Biochemist: What are we starting from, and how does it sit?

The target is ribosomal silencing factor RsfS from Bacteroidota: MTDTQQLVNSIIAGIQEKKGSKIVVADLSKLSNSICSYFIICEGGSNTQVDAIASSLKDYVKKETKERPLGMEGLENCEWVVMDYGDVMVHIMQREPRKFYDLENLWQDAKLTEIADI

The starting design is a 92-residue minibinder: LEKKKKELSFLEKILARLIMKSRKLLGLEPIEITKEEVKAMLEGKNAEEAREALKEALGNSEEIAENNMKLLLKIVERIIELQKEIKEEEAQ

Computed backbone of the complex, before any changes:
């Protein structure tokens, strides 16, 4: 398992720990000149759940891989939180912004993997 | 109104981050871009002017991946839209 794949798996596990839903992994690794190899997009139902998901995945990733985010944005309002791990970017969004920005559609030529909700 | 201002501030921060990541990918000189510099770059611009400002921030490179450019432009266009909506609401 590659270091990046271990990072992706740890992020997914951290999201699932706080019942983040509708997880989509966009594999950009075969596209030339992409800003990262993976986008991970998931959904939280409230500001509180989005905050919990972000904290959970940050702690889980640090424990499993020792990686810390290069940056995090959006914690002030928790309607859309972005966590930048360099080669993996995570988007934790409430339903409305997720529908509005439709990030999955921007990456039509990426391989999209839907992770079943738990 | 306050919700739109929070969204605008967030998008300015994200755009700054994505521009810096894109410049690094393109091999351009690293620069530090703040949310305030993004705001200044886009303030008062229409969509076409904002698109040109974005291209200039990326060194006018033709090598940026189409999907990366689509993401950046979607954010820029939303920033421009929010700036107009906020200005109109404050004027009422």
């Amino acid at each position: 398992m590659t270091d990046t794949q271990q990072l992706v798996n740890s992020i997914i596990a951290g999201i699932q720990e706080k019942k983040g839903s509708k997880i989509v992994v966009a594999d950009l690794s075969k596209l030339s000149n992409s800003i990262c190899s993976y986008f991970i997009i998931c959904e939280g139902g409230s500001n509180t759940q989005v905050d919990a998901i972000a904290s959970s995945l940050k702690d889980y990733v640090k424990k499993e891989t020792k990686e810390r985010p290069l940056g995090m944005e959006g914690l002030e309002n928790c309607e859309w939180v972005v966590m930048d791990y360099g080669d993996v970017m995570v988007h934790i969004m409430q339903r409305e912004p997720r529908k509005f920005y439709d990030l999955e559609n921007l990456w039509q030529d990426a391989k999209l993997t839907e992770i079943a909700d738990i | 109104l306050e919700k739109k201002k929070k969204e605008l501030s967030f998008l300015e921060k994200i755009l700054a981050r994505l521009i810096m990541k894109s410049r690094k990918l393109l091999g351009l000189e690293p620069i530090e871009i703040t949310k305030e510099e993004v705001k200044a770059m886009l303030e008062g611009k229409n969509a076409e002017e904002a698109r040109e400002a974005l291209k200039e921030a990326l060194g006018n490179s033709e090598e940026i991946a189409e999907n990366n450019m689509k993401l950046l432009l979607k954010i820029v266009e939303r920033i421009i839209e929010l700036q107009k909506e906020i200005k109109e609401e404050e004027a009422q």

Structural biologist: The binder's helix 1 lies across the target's strands, with Phe10 against target Trp80 and Val82, and Arg17 and Lys21 paired with target Asp84. Helix 4 meets target Tyr101, Leu106 and Trp107. Every structure and binding outcome here comes from computation rather than measurement.

Biochemist: Would swapping binder Ser22 to Arg disrupt binding?

Structural biologist: No, predicted binding looks undisturbed. In helix 1, serine only grazes target Ile35, while arginine hydrogen-bonds to the backbone of target Asn33. Binder Ala65 and Asn68 lose contacts with that loop, perhaps offsetting the gain. The parent, our best design so far, keeps serine.

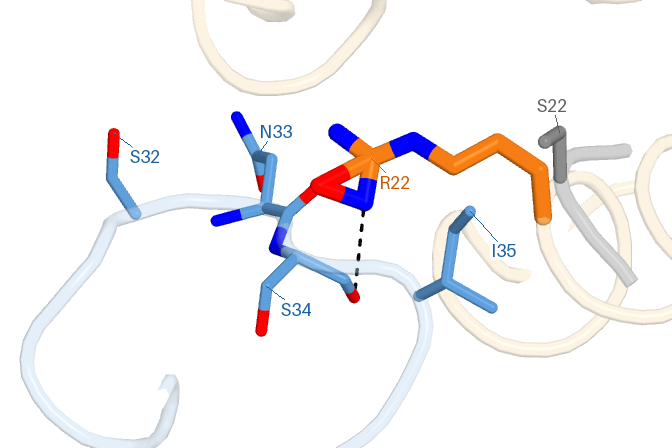
Ser22 to Arg near target Asn33 and Ile35, with the old side chain gray, the new one orange and target residues blue. The close-ups each come from a single predicted structure, whose polar contacts are dashed; the text counts only contacts that most of the models share.

Biochemist: Does Asn67 to Gly improve binding?

Structural biologist: Yes, in the prediction. Asparagine in helix 4 rests against target Trp107, which glycine hardly reaches. However, binder Asn68 gains a hydrogen bond to Trp107, and Leu18 and Lys21 settle against target Ile35. Removing the side chain may let the binder seat better. This variant becomes the parent.

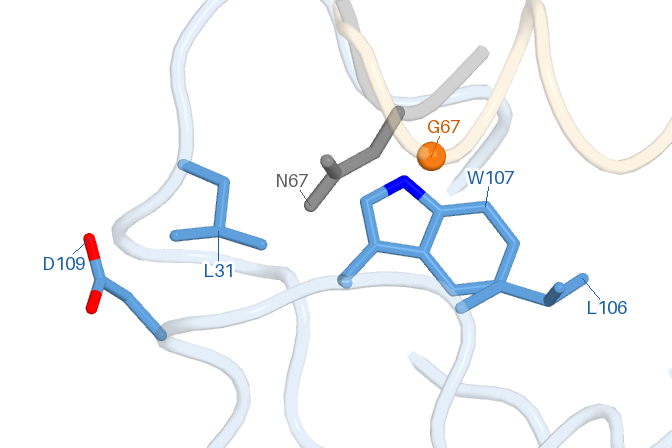
Asn67 to Gly beside target Leu106 and Trp107.

Biochemist: What happens when the binder carries Ile14 to Leu?

Structural biologist: Predicted binding improves. This helix 1 residue keeps target Val82 and trades Glu73 for Trp80, while binder Lys13 gains a salt bridge to target Glu76. Leucine branches farther from the backbone, which may suit this hydrophobic patch. The swap carries forward.

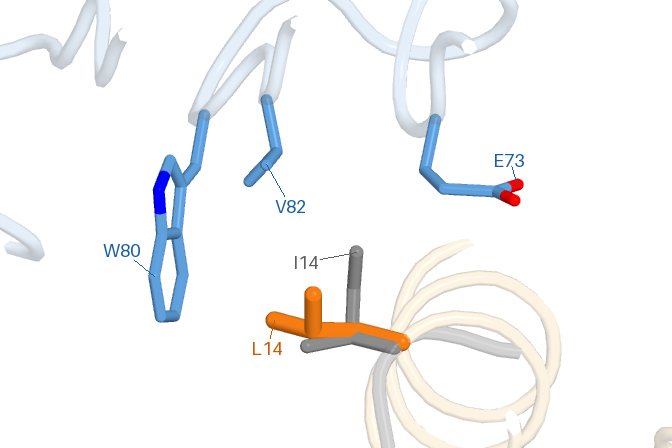
Ile14 to Leu with target Glu73, Trp80 and Val82.

Biochemist: Frankly, is reverting Gly67 to Asn bad news?

Structural biologist: Yes, modelled binding suffers. Asparagine regains target Trp107 and hydrogen-bonds to target Asp109, but binder Asn68 loses its bond to Trp107. A side chain here seems to cost more than its contacts repay, so glycine stays.

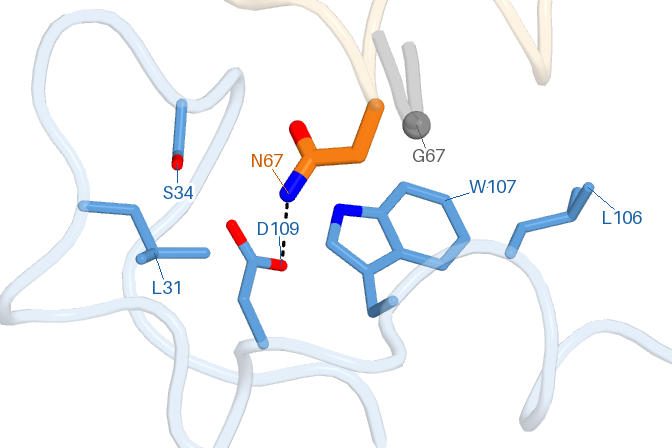
Gly67 to Asn near target Trp107 and Asp109.

Biochemist: How would Lys13 to Arg change the interaction?

Structural biologist: It likely wouldn't, by the prediction. This helix 1 residue's salt bridge moves from target Glu76 to Glu73, apparently an even exchange. The parent keeps lysine.

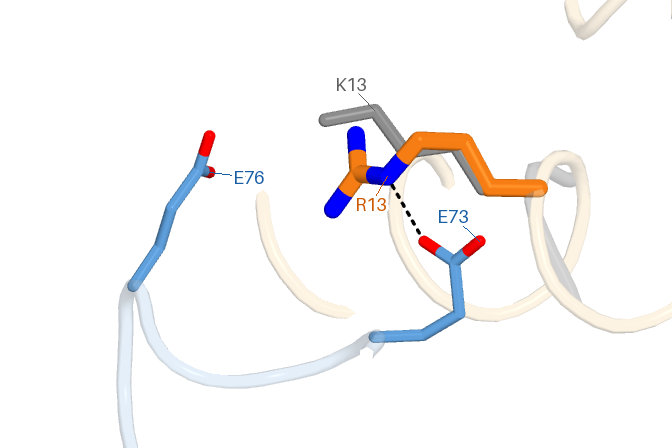
Lys13 to Arg with target Glu73 and Glu76.

Biochemist: Is binding worse or better with Ala65 to His?

Structural biologist: Neither; it is computed to be about level. The binder's loop alanine only skims the target. Histidine contacts target Leu31 and Trp107 and hydrogen-bonds to Asp109, with a backbone bond to target Asn33. These contacts don't explain the lack of gain, and alanine remains.

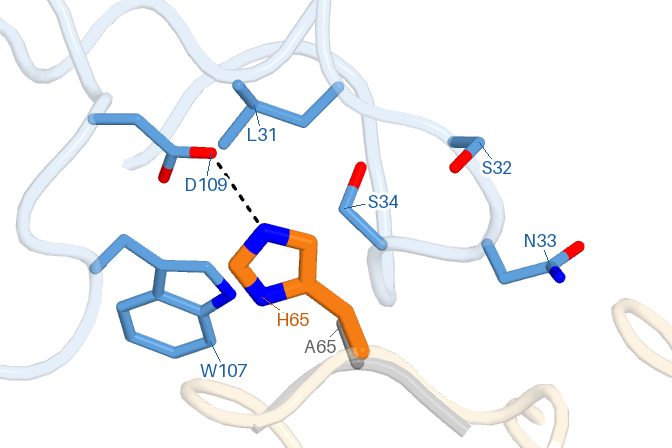
Ala65 to His among target Leu31, Asn33, Trp107 and Asp109.

Biochemist: Would Ala65 to Leu disrupt binding?

Structural biologist: No, it looks undisturbed in the model. Leucine lies against target Leu31, Ser34 and Trp107, but binder Asn68 loses a hydrogen bond to the backbone of target Ile35. The effects may cancel, and the parent stands.

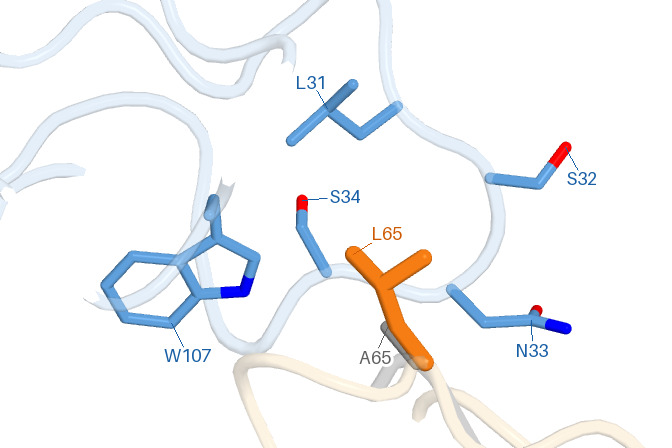
Ala65 to Leu near target Leu31, Ser34 and Trp107.

Biochemist: Does Lys21 to Tyr improve binding?

Structural biologist: No, it makes predicted binding worse. From helix 1, lysine forms a salt bridge with target Asp84, bonds to the Gly86 backbone and lies along Ile35 and Met89. Tyrosine keeps target Met89 and hydrogen-bonds to Asp84, but loses the charge pairing and the Gly86 and Ile35 contacts. The site seems to favor a flexible cation, so lysine stays.

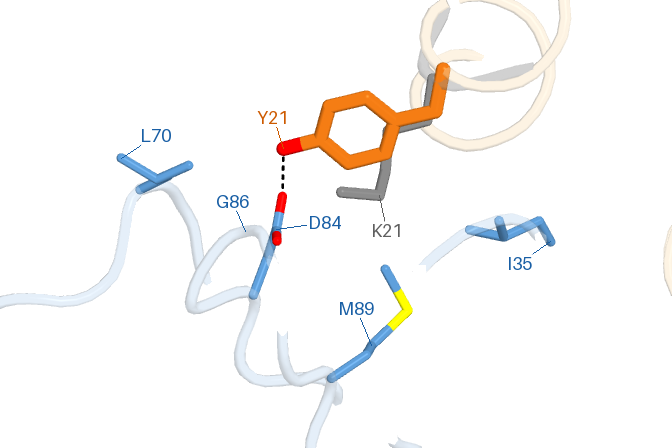
Lys21 to Tyr with target Ile35, Asp84, Gly86 and Met89.

Biochemist: What happens with Glu7 to Lys?

Structural biologist: Binding is expected to deteriorate. Either helix 1 residue only brushes target Asn77, and lysine also grazes Glu79, so the contacts offer no clear reason. Glutamate is retained.

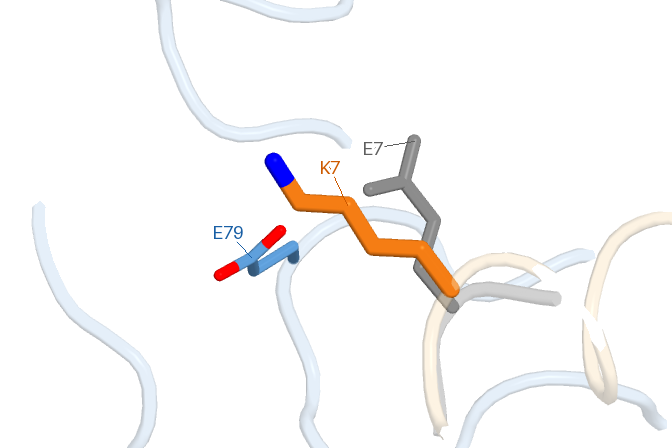
Glu7 to Lys near target Glu79.

Biochemist: Is Leu25 to Ala bad news?

Structural biologist: No, good news: predicted binding rises. Leucine in helix 1 touches target Asn33 and Ser34, whereas alanine keeps only Asn33, and binder Lys70 now reaches target Leu106. Less bulk may fit this polar stretch of loop better. This variant is the new parent.

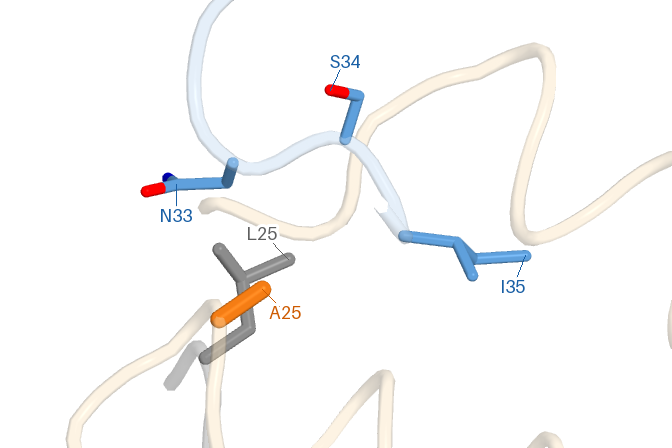
Leu25 to Ala beside target Asn33, Ser34 and Ile35.

Biochemist: How would Lys6 to Glu change the interaction?

Structural biologist: Little change is predicted. Both side chains make only glancing contact with target Asn77, so this helix 1 position is probably too peripheral for charge reversal to matter. Lysine stays.

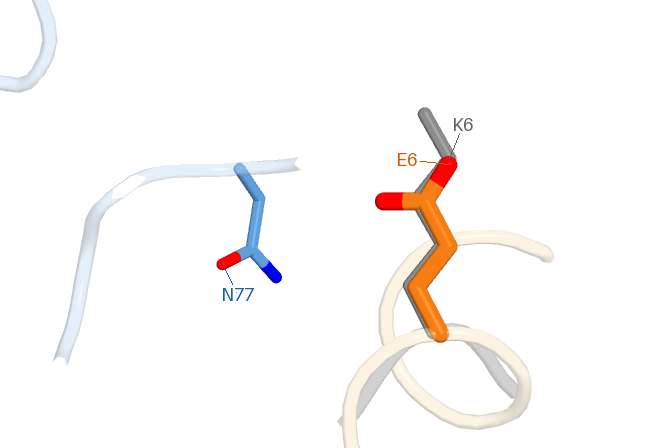
Lys6 to Glu near target Asn77.

Biochemist: Is binding worse or better with Asn68 to Met?

Structural biologist: Neither, according to the model. From helix 4, asparagine hydrogen-bonds to target Trp107 and the backbones of Asn33 and Ile35. Methionine gives up those bonds but still touches Ile35, while binder Leu71 gains target Leu103. Hydrophobic contact may compensate, which cautions against crediting the Trp107 bond alone for Gly67's benefit. The parent keeps asparagine.

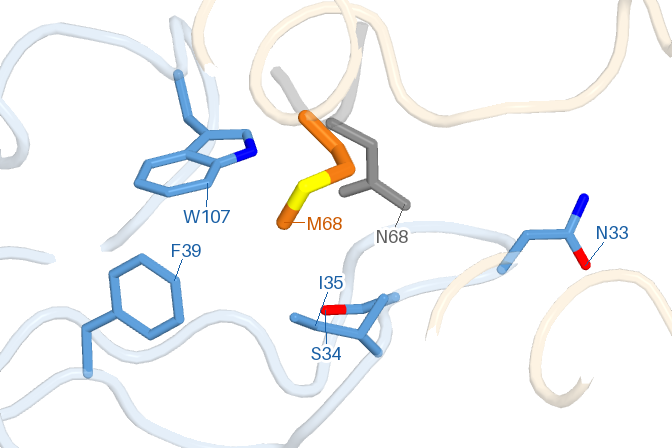
Asn68 to Met among target Asn33, Ile35 and Trp107.

Biochemist: Would Leu71 to Ile disrupt binding?

Structural biologist: No, computed binding holds steady. Both isomers reach from helix 4 to target Phe39 and Leu106, and isoleucine adds Leu103. This nonpolar patch appears to accept either shape, and leucine remains.

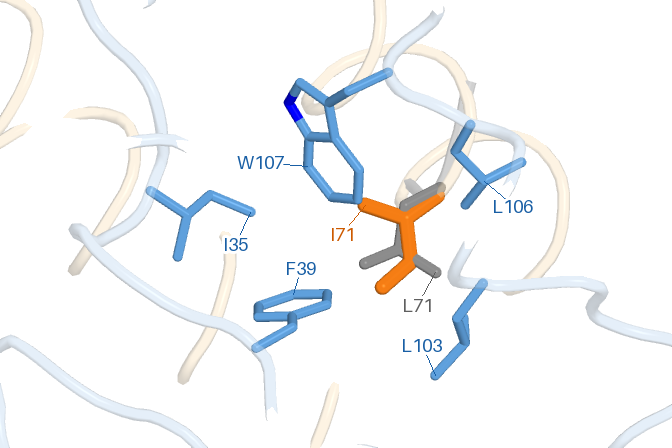
Leu71 to Ile with target Phe39, Leu103 and Leu106.

Biochemist: Does Ala65 to Leu improve binding now that the parent has Ala25?

Structural biologist: No, the prediction is again roughly neutral. Leucine meets target Leu31, Asn33, Ser34 and Trp107, but binder Asn68 loses some loop contacts and Lys70 leaves target Leu106. It looks like another trade, and it isn't carried forward.

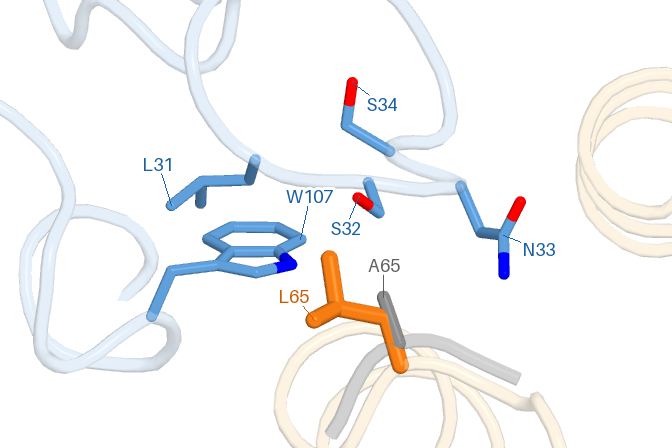
Ala65 to Leu beside target Leu31, Asn33, Ser34 and Trp107.

Biochemist: What happens when the binder carries Ser22 to Trp?

Structural biologist: Modelled binding deteriorates. Tryptophan leans on target Ile35 and bonds to the Asn33 backbone, but binder Leu18 loses Ile35, Ala25 loses Asn33, and Asn68 loses its bond to that backbone. Since flexible arginine is tolerated in the starting design, the rigid ring may be crowding its neighbors. Serine stays.

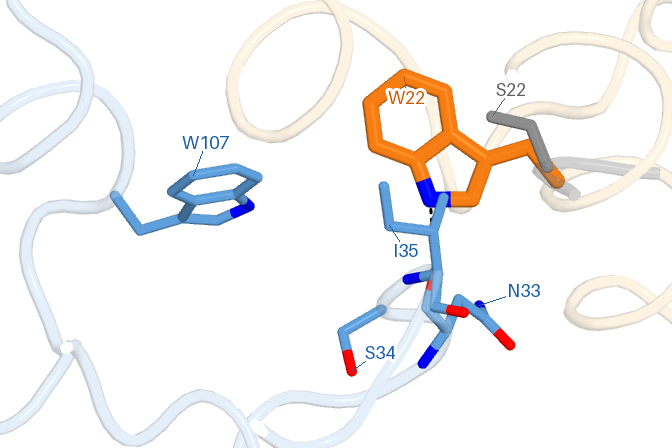
Ser22 to Trp near target Asn33 and Ile35.

Biochemist: Is Glu63 to Lys bad news?

Structural biologist: No, the prediction is neutral. This binder loop residue hydrogen-bonds to target Asn33 through its own backbone either way, which probably makes the charge unimportant. The parent is unchanged.

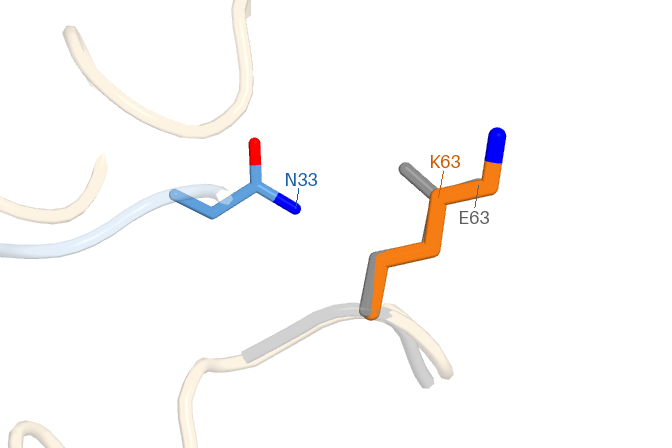
Glu63 to Lys beside target Asn33.

Biochemist: Which design comes out best overall?

Structural biologist: The one combining Ile14 to Leu, Leu25 to Ala and Asn67 to Gly. It is predicted to bind far better than the start, with a confidently modelled interface.

Its sequence is: LEKKKKELSFLEKLLARLIMKSRKALGLEPIEITKEEVKAMLEGKNAEEAREALKEALGNSEEIAEGNMKLLLKIVERIIELQKEIKEEEAQ

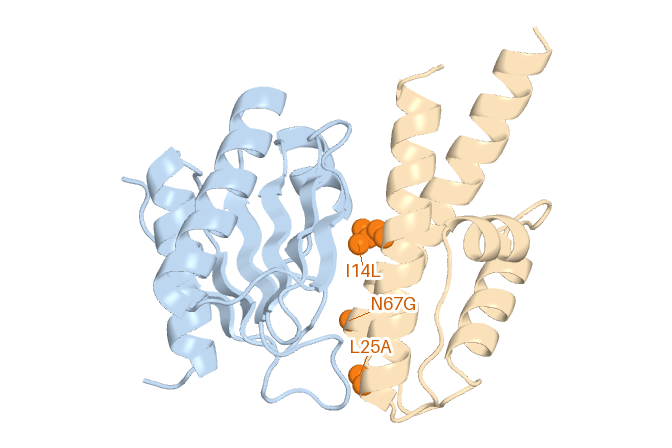
The final complex, with the target pale blue, the binder pale orange and side chains that differ from the start as orange spheres.

Biochemist: So what does this target want from a binder?

Structural biologist: The predictions favor hydrophobic side chains on helix 1, with Phe10 and Leu14 over target Trp80 and Val82, and Leu18 against target Ile35 and Met89. Cations flank them: binder Lys3 pairs with target Glu79, Arg17 with target Glu73 and Asp84, and Lys21 with target Asp84. On helix 4, leucine or isoleucine at 71 covers target Phe39 and Leu106, Lys74 bonds to the target backbone at Phe100 and Tyr101, and either asparagine or methionine serves at 68.

They also favor small residues at binder positions 25 and 67, beside the target's Asn33 loop and Trp107, while extra bulk at 65 brings no clear gain. They argue against tyrosine at 21, tryptophan at 22, asparagine at 67 and lysine at 7.